The target was an ankyrin repeat protein from Paramecium.

Target sequence: MTYEQSKALLEQSKCDEEFFRTIIGLSIQLKQFVNEDDIQSLTNFFNQNSGMIPFLRIFIDESSEQAVLYRYEEIIKYFINNSYQVTDKRILITLLQTTSFLKHDPPIEVLELLLKEGNVKPDEGTDDKFRTPLHLACKYGIKDFIKQFFKILIENGADINAIDKKKFTPLMYLQKQMQKEEGLDLIEKYMYQKGAETYVTSIF

Starting minibinder: MRRLSVPEQLREVLEEADEDEDVDEEELLRRYEAIKASAAETVPIEQELLEAGNWEEAFELLLS

The predicted pose of the binder on its target:
């Protein structure tokens, strides 16, 4: 059941007040269990309300993204295993931004879940400047974990030479960041070993 | 009026920080924690929808 199918089902259901109140009451419980990182209650909720789950898809999609951003690994795995995968293509960028700007620990296990089991592709989610997660990791330059990000993204098919709207590669972003902080030399060396370039001008 | 989900609120805050080259990390963390604390309340939008006297209007808002 996709989000659009669930929305269409709600629109066609000729919902009465009792049905509406049931949907909203269930959404409140769902959000509470996810917010509390309560995998046991969440699992029981799904089992007890299986017939209503199709009508809750919009709330499930929101909760799935929230679990990723909060790094609730058991809930993330539960949603993936039950085909409620994150649909927001930009989730990797947002996750990187929480790591970089809020100094959260590197979300290595979450990244592996999303890329290997969650059907998230490393290059599909770009920002409005066409920057990939690799571009932004280089831009932010946080040396303590950027190598781990690069390794996981590259191993799962990220294009080391993706270009943004201005035709900049991730390496060009890293070299600009190296003007601002020390300690990125080993990352640059790693990127060269993986074929990073500064002059990718091929059309596409 | 479209409501913003918690992930959308977080994304907007983080995107603003990315676009503003002068990141005030302490203020950003306070805004993040405020959004997270607000989400821990079970209720603001959904309870208002549940308590609305005009449930048909609330249903249309949910679908918008």
């Amino acid at each position: 059941m996709t989000y659009e199918q669930s929305k269409a089902l709600l629109e066609q259901s000729k919902c009465d007040e009792e049905f509406f109140r049931t949907i909203i009451g269930l959404s409140i419980q769902l959000k509470q269990f996810v917010n509390e990182d309560d995998i046991q209650s969440l699992t029981n909720f799904f089992n007890q309300n299986s017939g209503m789950i199709p009508f809750l898809r919009i709330f499930i999609d929101e909760s799935s993204e929230q679990a990723v951003l909060y790094r609730y690994e058991e809930i993330i795995k539960y949603f993936i295993n039950n085909s409620y995968q994150v649909t927001d293509k930009r989730i990797l960028i947002t996750l990187l931004q929480t790591t970089s700007f809020l100094k959260h620990d590197p979300p290595i296990e979450v990244l592996e879940l999303l890329l290997k089991e969650g059907n998230v592709k490393p290059d599909e989610g770009t920002d409005d400047k066409f920057r990939t997660p690799l571009h932004l990791a280089c831009k932010y330059g946080i040396k303590d974990f950027i190598k781990q990000f690069f390794k996981i993204l590259i191993e799962n098919g990220a294009d080391i030479n993706a270009i943004d709207k201005k035709k900049f590669t991730p390496l060009m972003y890293l070299q600009k960041q190296m003007q601002k902080e020390e300690g990125l030399d080993l990352i640059e060396k790693y990127m060269y070993q993986k074929g990073a370039e500064t002059y990718v001008t091929s059309i596409f | 009026m479209r409501r913003l989900s918690v992930p959308e609120q977080l994304r907007e805050v983080l995107e603003e920080a990315d676009e503003d080259e002068d990141v005030d990390e302490e203020e950003l963390l306070r805004r993040y924690e405020a959004i997270k604390a607000s989400a821990a309340e079970t209720v603001p939008i959904e309870q208002e929808l549940l308590e609305a006297g005009n449930w048909e209007e609330a249903f249309e808002l949910l679908l918008s």

All structures and binding effects here were computed, and none was tested experimentally.

## Variant 1: Ala58→Ile

Ala58, in binder helix 3, rested against target Phe20. With isoleucine, predicted affinity increased greatly, and this variant became the parent. Ile58 met target Ile24, and the pose shifted, bringing binder Leu10 and Val13 against target Tyr70 and Phe101. The larger hydrophobic side chain probably helped reseat the binder.

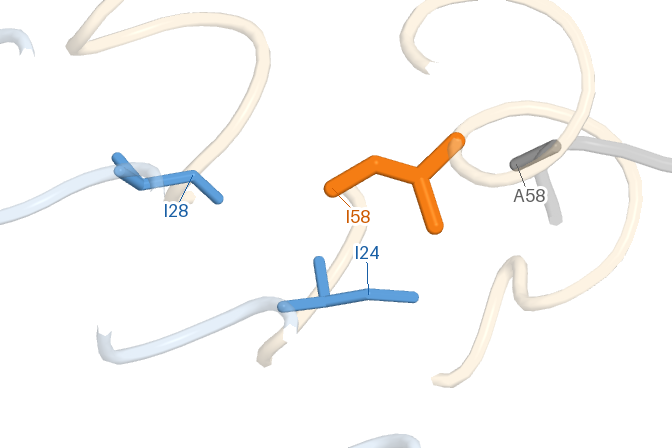
Ala58→Ile near target Ile24 and Ile28, with the old binder overlaid on the new pose (old side chain gray, new orange, target blue). In every panel, a dashed line is a polar contact in that particular model; only those that persist from model to model count as bonds in the text.

## Variant 2: Pro7→Arg/Ala40→Val/Phe59→Glu

Pro7, in binder helix 1, touched target Glu65 and Gln66, while binder Ala40 and Phe59 grazed target Asn35 and Ile24. The variant ranked lower. Arg7 formed salt bridges with target Glu62 and Glu65, and Val40 changed little. Glu59 paired with target Lys14 but approached Glu11, a possible repulsion, and several contacts with target Phe101 disappeared.

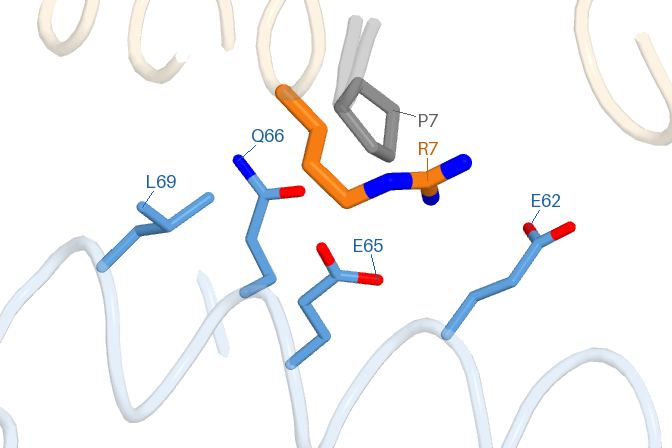
Pro7→Arg with target Glu62, Glu65, Gln66 and Leu69.

## Variant 3: Glu15→Trp/Asp18→Tyr/Glu46→Ile

Binder Glu15 brushed target Arg90, Asp18 hydrogen-bonded to target Tyr140, and Glu46 touched target Ile28 and paired with Lys31. Predicted affinity decreased sharply. Trp15 reached target Ile93 and Leu136, Tyr18 lay against target Phe101 and Tyr140, and Ile46 retained only target Ile28. The added packing may not have repaid the lost polar bonds.

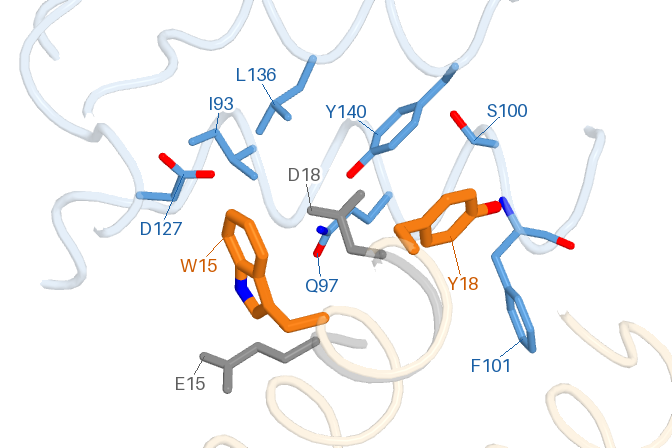
Glu15→Trp/Asp18→Tyr with target Ile93, Gln97, Phe101, Leu136 and Tyr140.

## Variant 4: Val13→Ile/Glu56→Gly

Binder Val13 contacted target Phe101, whereas Glu56 had no consistent partner. The ranking was essentially unchanged, and the parent stayed. Ile13 kept the same contact and Gly56 made none, suggesting little to gain from the extra carbon.

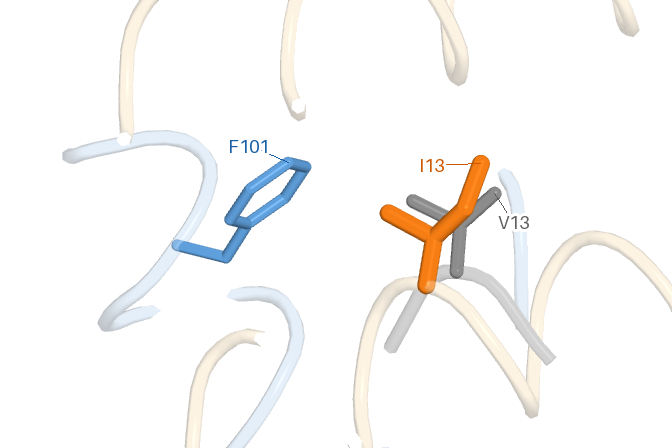
Val13→Ile beside target Phe101.

## Variant 5: Val43→Ser/Gln47→Tyr

In binder helix 2, Val43 leaned on target Lys31 and Gln32, and Gln47 on target Ile28. These mutations were predicted to destabilize the complex. Tyr47 preserved its contact, but the small, polar Ser43 lost both partners, a plausible source of the cost.

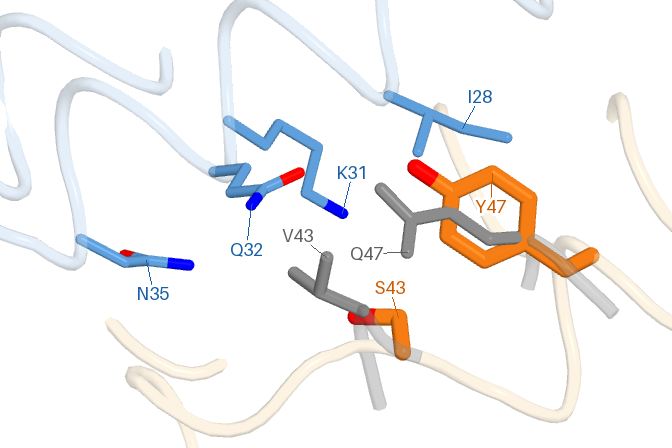
Val43→Ser/Gln47→Tyr with target Ile28, Lys31, Gln32 and Asn35.

## Variant 6: Ala17→Val/Leu28→Phe/Leu50→Gln

Binder Ala17 and Leu28 both touched target Phe101, while Leu50 covered target Arg21, Ile24 and Ile28. This combination ranked far lower. In a shifted pose, Val17 and Phe28 still met target Phe101, but Gln50 made no steady contact. Losing leucine's hydrophobic packing probably hurt, although crowding by the two larger residues could have contributed.

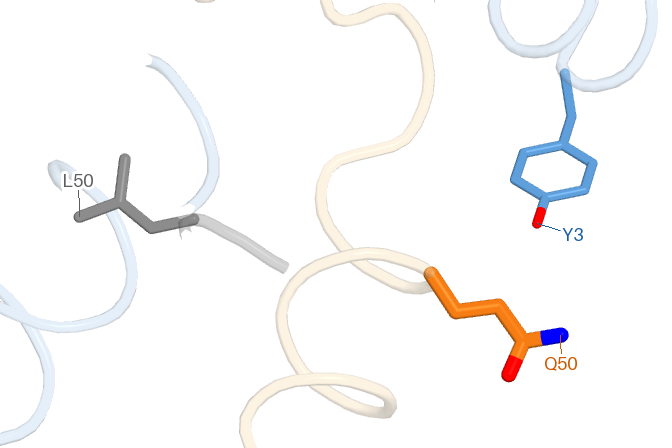
Leu50→Gln with target Tyr3, the old binder overlaid on the new pose.

## Variant 7: Lys36→Leu

Lys36, in binder helix 2, lay against target Tyr70. Predicted affinity decreased with this single mutation. Leu36 touched the same ring, so the contacts offered no clear explanation. Lysine's reach or positive charge may suit an aromatic neighbor better.

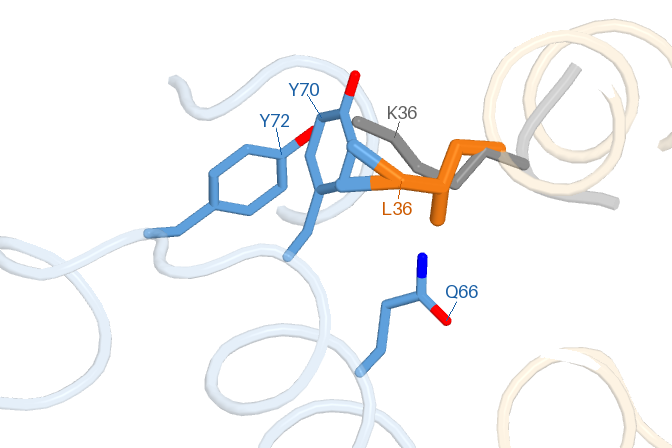
Lys36→Leu with target Gln66, Tyr70 and Tyr72.

## Variant 8: Arg11→Tyr/Leu14→His/Leu63→Ser

Binder Arg11 formed salt bridges with target Glu65 and Asp88, and Leu14 nestled against target Gln97, Thr98 and Phe101. Binder Leu63 had no regular partner. The variant ranked far below the parent. It could not be placed reliably on the target, perhaps because helix 1 lost a charged anchor and a hydrophobic one together.

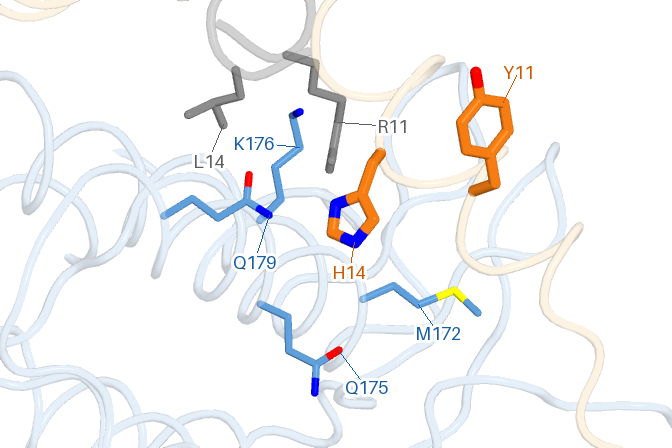
Arg11→Tyr/Leu14→His with target Met172, Gln175, Lys176 and Gln179, the old binder overlaid on the new pose.

## Variant 9: Pro7→Lys/Asp18→Met/Leu50→Asp

Binder Pro7 touched target Glu65 and Gln66, Asp18 bonded to target Tyr140, and Leu50 covered target Arg21, Ile24 and Ile28. The changes were predicted to destabilize the complex. Lys7 paired with target Glu62 and Glu65, while Met18 kept packing but lost the hydrogen bond. Asp50 paired with target Arg21 and left both isoleucines, probably a poor trade.

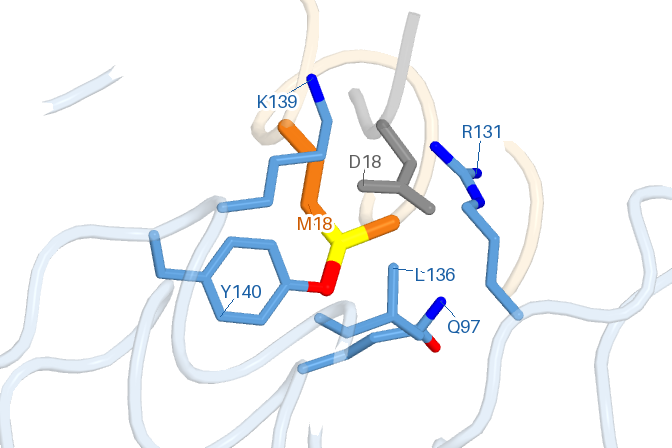
Asp18→Met with target Gln97, Arg131, Lys139 and Tyr140.

## Variant 10: Pro7→Arg/Glu25→His/Glu46→Ala

Binder Pro7 sat against target Glu65 and Gln66, Glu25 lacked a steady partner, and Glu46 contacted target Ile28 and Lys31. Predicted affinity increased, making this the new parent. Arg7 bridged target Glu62 and Glu65, His25 touched target Phe101 and hydrogen-bonded to its backbone, and Ala46 retained target Ile28. The new bonds plausibly helped, but Arg7 had also appeared in lower-ranking Variant 2, so the accompanying mutations mattered.

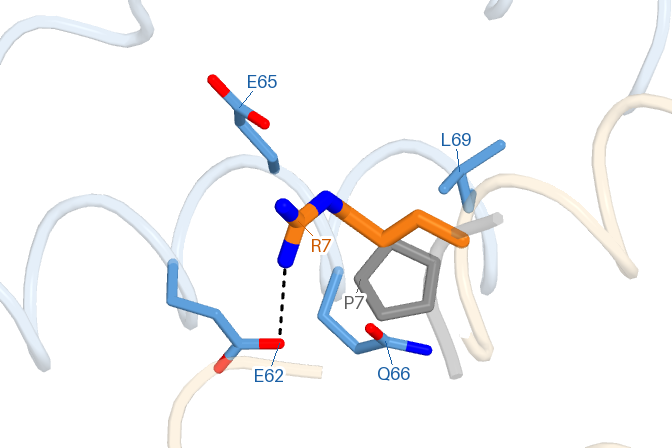
Pro7→Arg with target Glu62, Glu65, Gln66 and Leu69.

## Variant 11: Asp18→Trp/Val43→Trp/Gln47→Ile

Binder Asp18 now made polar bonds with target Gln97, Arg131, Lys139 and Tyr140. Binder Val43 touched target Gln32, and Gln47 skimmed target Ile28. The result ranked lower. Trp18 spread across target Leu96, Leu136 and Tyr140, Trp43 added target Lys31, and Ile47 gained nothing. Extra bulk may have failed to compensate for aspartate's polar network.

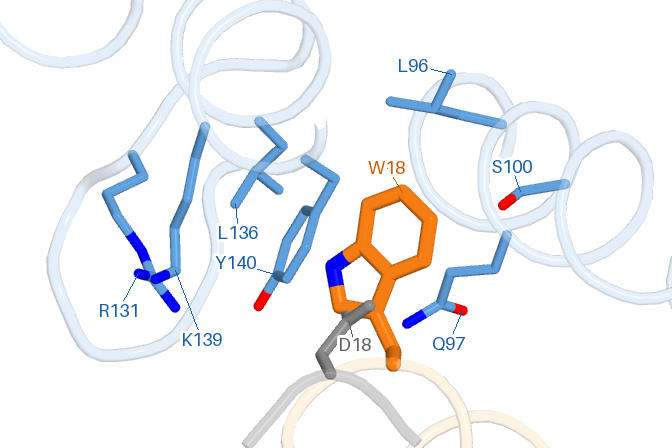
Asp18→Trp with target Leu96, Gln97, Arg131, Leu136 and Tyr140.

## Variant 12: Leu29→Met/Trp55→Leu/Leu63→Arg

Binder Leu29 touched target Phe101, Trp55 covered target Phe20, Arg21 and Ile24, and Leu63 met target Ile58 and Phe59. Together, the mutations were predicted to stabilize the complex and were carried forward. Met29 additionally reached target Leu102, and Leu55 settled against target Glu17, Phe20 and Arg21. Arg63 kept leucine's contacts while pairing with target Glu62, likely a good use of its long hydrocarbon stem and charged tip, though its contribution was not isolated.

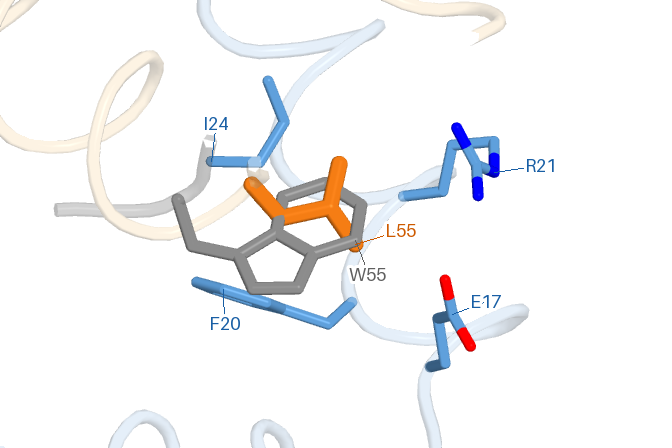
Trp55→Leu with target Glu17, Phe20, Arg21 and Ile24.

## Variant 13: Glu51→Asp

Glu51, in a binder loop, shared a backbone hydrogen bond with target Arg21. Predicted affinity held about level, so the parent was retained. Asp51 kept the bond, which presumably depended little on side-chain length.

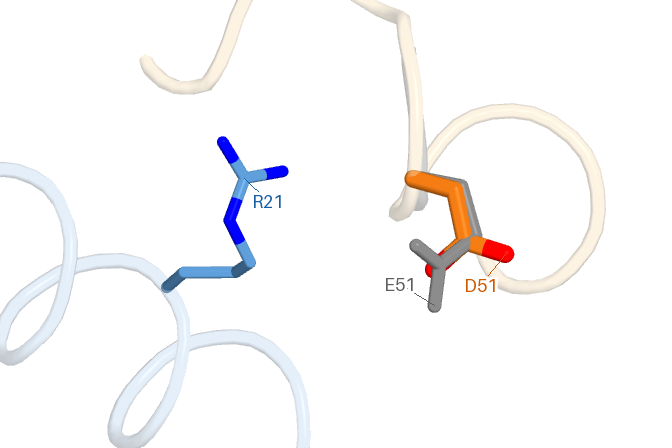
Glu51→Asp beside target Arg21.

## Variant 14: Ala40→Val/Pro44→Glu

In binder helix 2, Ala40 scarcely reached target Asn35, and Pro44 had no lasting contact. This pair ranked higher and became the parent. Val40 rested more fully on target Asn35, while Glu44 found no partner. Removing a proline may have steadied the helix and positioned the valine, which had only grazed the target in Variant 2.

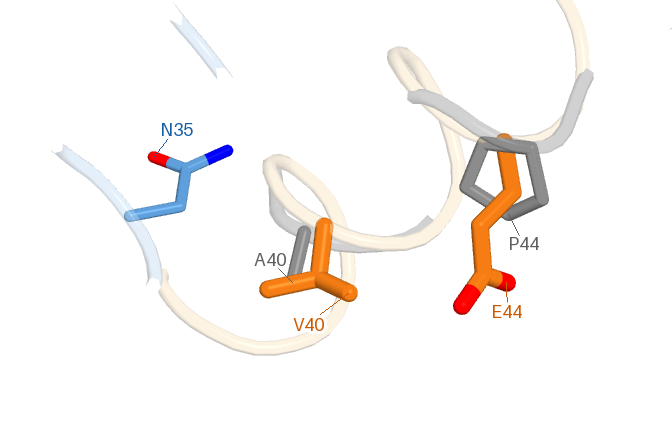
Ala40→Val/Pro44→Glu with target Asn35.

## Variant 15: Asp18→Trp/Glu51→Gln/Leu62→Ile

Binder Asp18 bonded to target Arg131, Lys139 and Tyr140 but sat near the like-charged Asp127. Binder Glu51 had its backbone bond to target Arg21, and Leu62 touched target Ile28, Lys31 and Phe59. The variant ranked about level and was not kept. Gln51 and Ile62 preserved their contacts, while Trp18 exchanged salt bridges for packing on target Leu96 and Leu136. That trade seemed tolerable here, so Trp18 alone may not explain Variant 11.

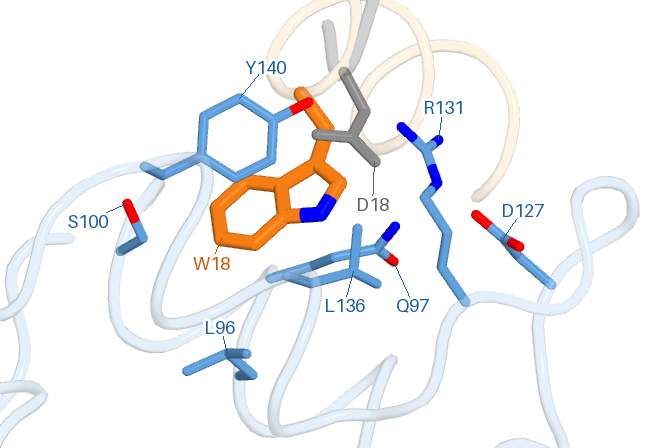
Asp18→Trp with target Leu96, Asp127, Arg131, Leu136 and Tyr140.

## What the predictions favored

Variant 14 was the best overall, ranking far above the start with a confidently modeled interface. It combined the mutations of Variants 1, 10, 12 and 14.

Final sequence: MRRLSVREQLREVLEEADEDEDVDHEELMRRYEAIKASAVETVEIAQELLEAGNLEEIFELLRS

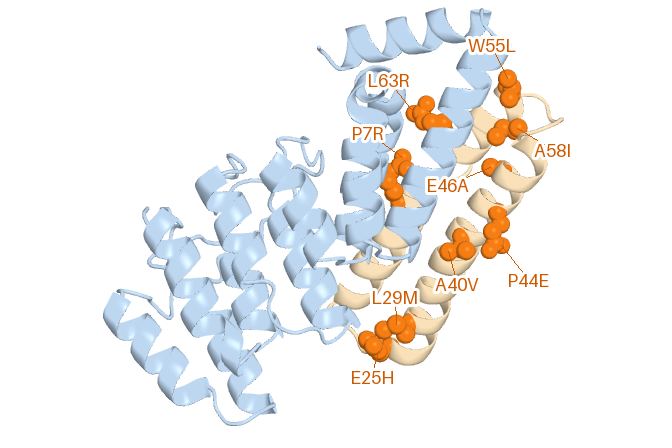
The final complex, with the target pale blue, the binder pale orange and the mutated side chains as orange spheres.

The predictions favored hydrophobic cover on two target patches. Binder Leu50, Leu55, Ile58, Phe59 and Leu62 covered the region around target Phe20, Ile24 and Ile28, with Ile58 the only gain traced to a single mutation. Binder Val13, Leu14, Leu28, Met29 and Tyr32 gathered around target Phe101, where His25 added a hydrogen bond.

Around these patches, the favored designs matched charges: binder Arg7, Arg11 and Arg63 faced the target's acidic Glu62, Glu65 and Asp88, while binder Asp18 faced target Arg131 and Lys139. Binder helix 2 fared best with Lys36, valines at 40 and 43, and no proline at 44.

The predictions argued against leucine at binder position 36 and, less certainly because these mutations came in groups, against polar residues at 43 or 50, glutamate at 59, and replacing Arg11 and Leu14 together. No variant with a bulkier residue at 18 ranked higher, despite the added packing.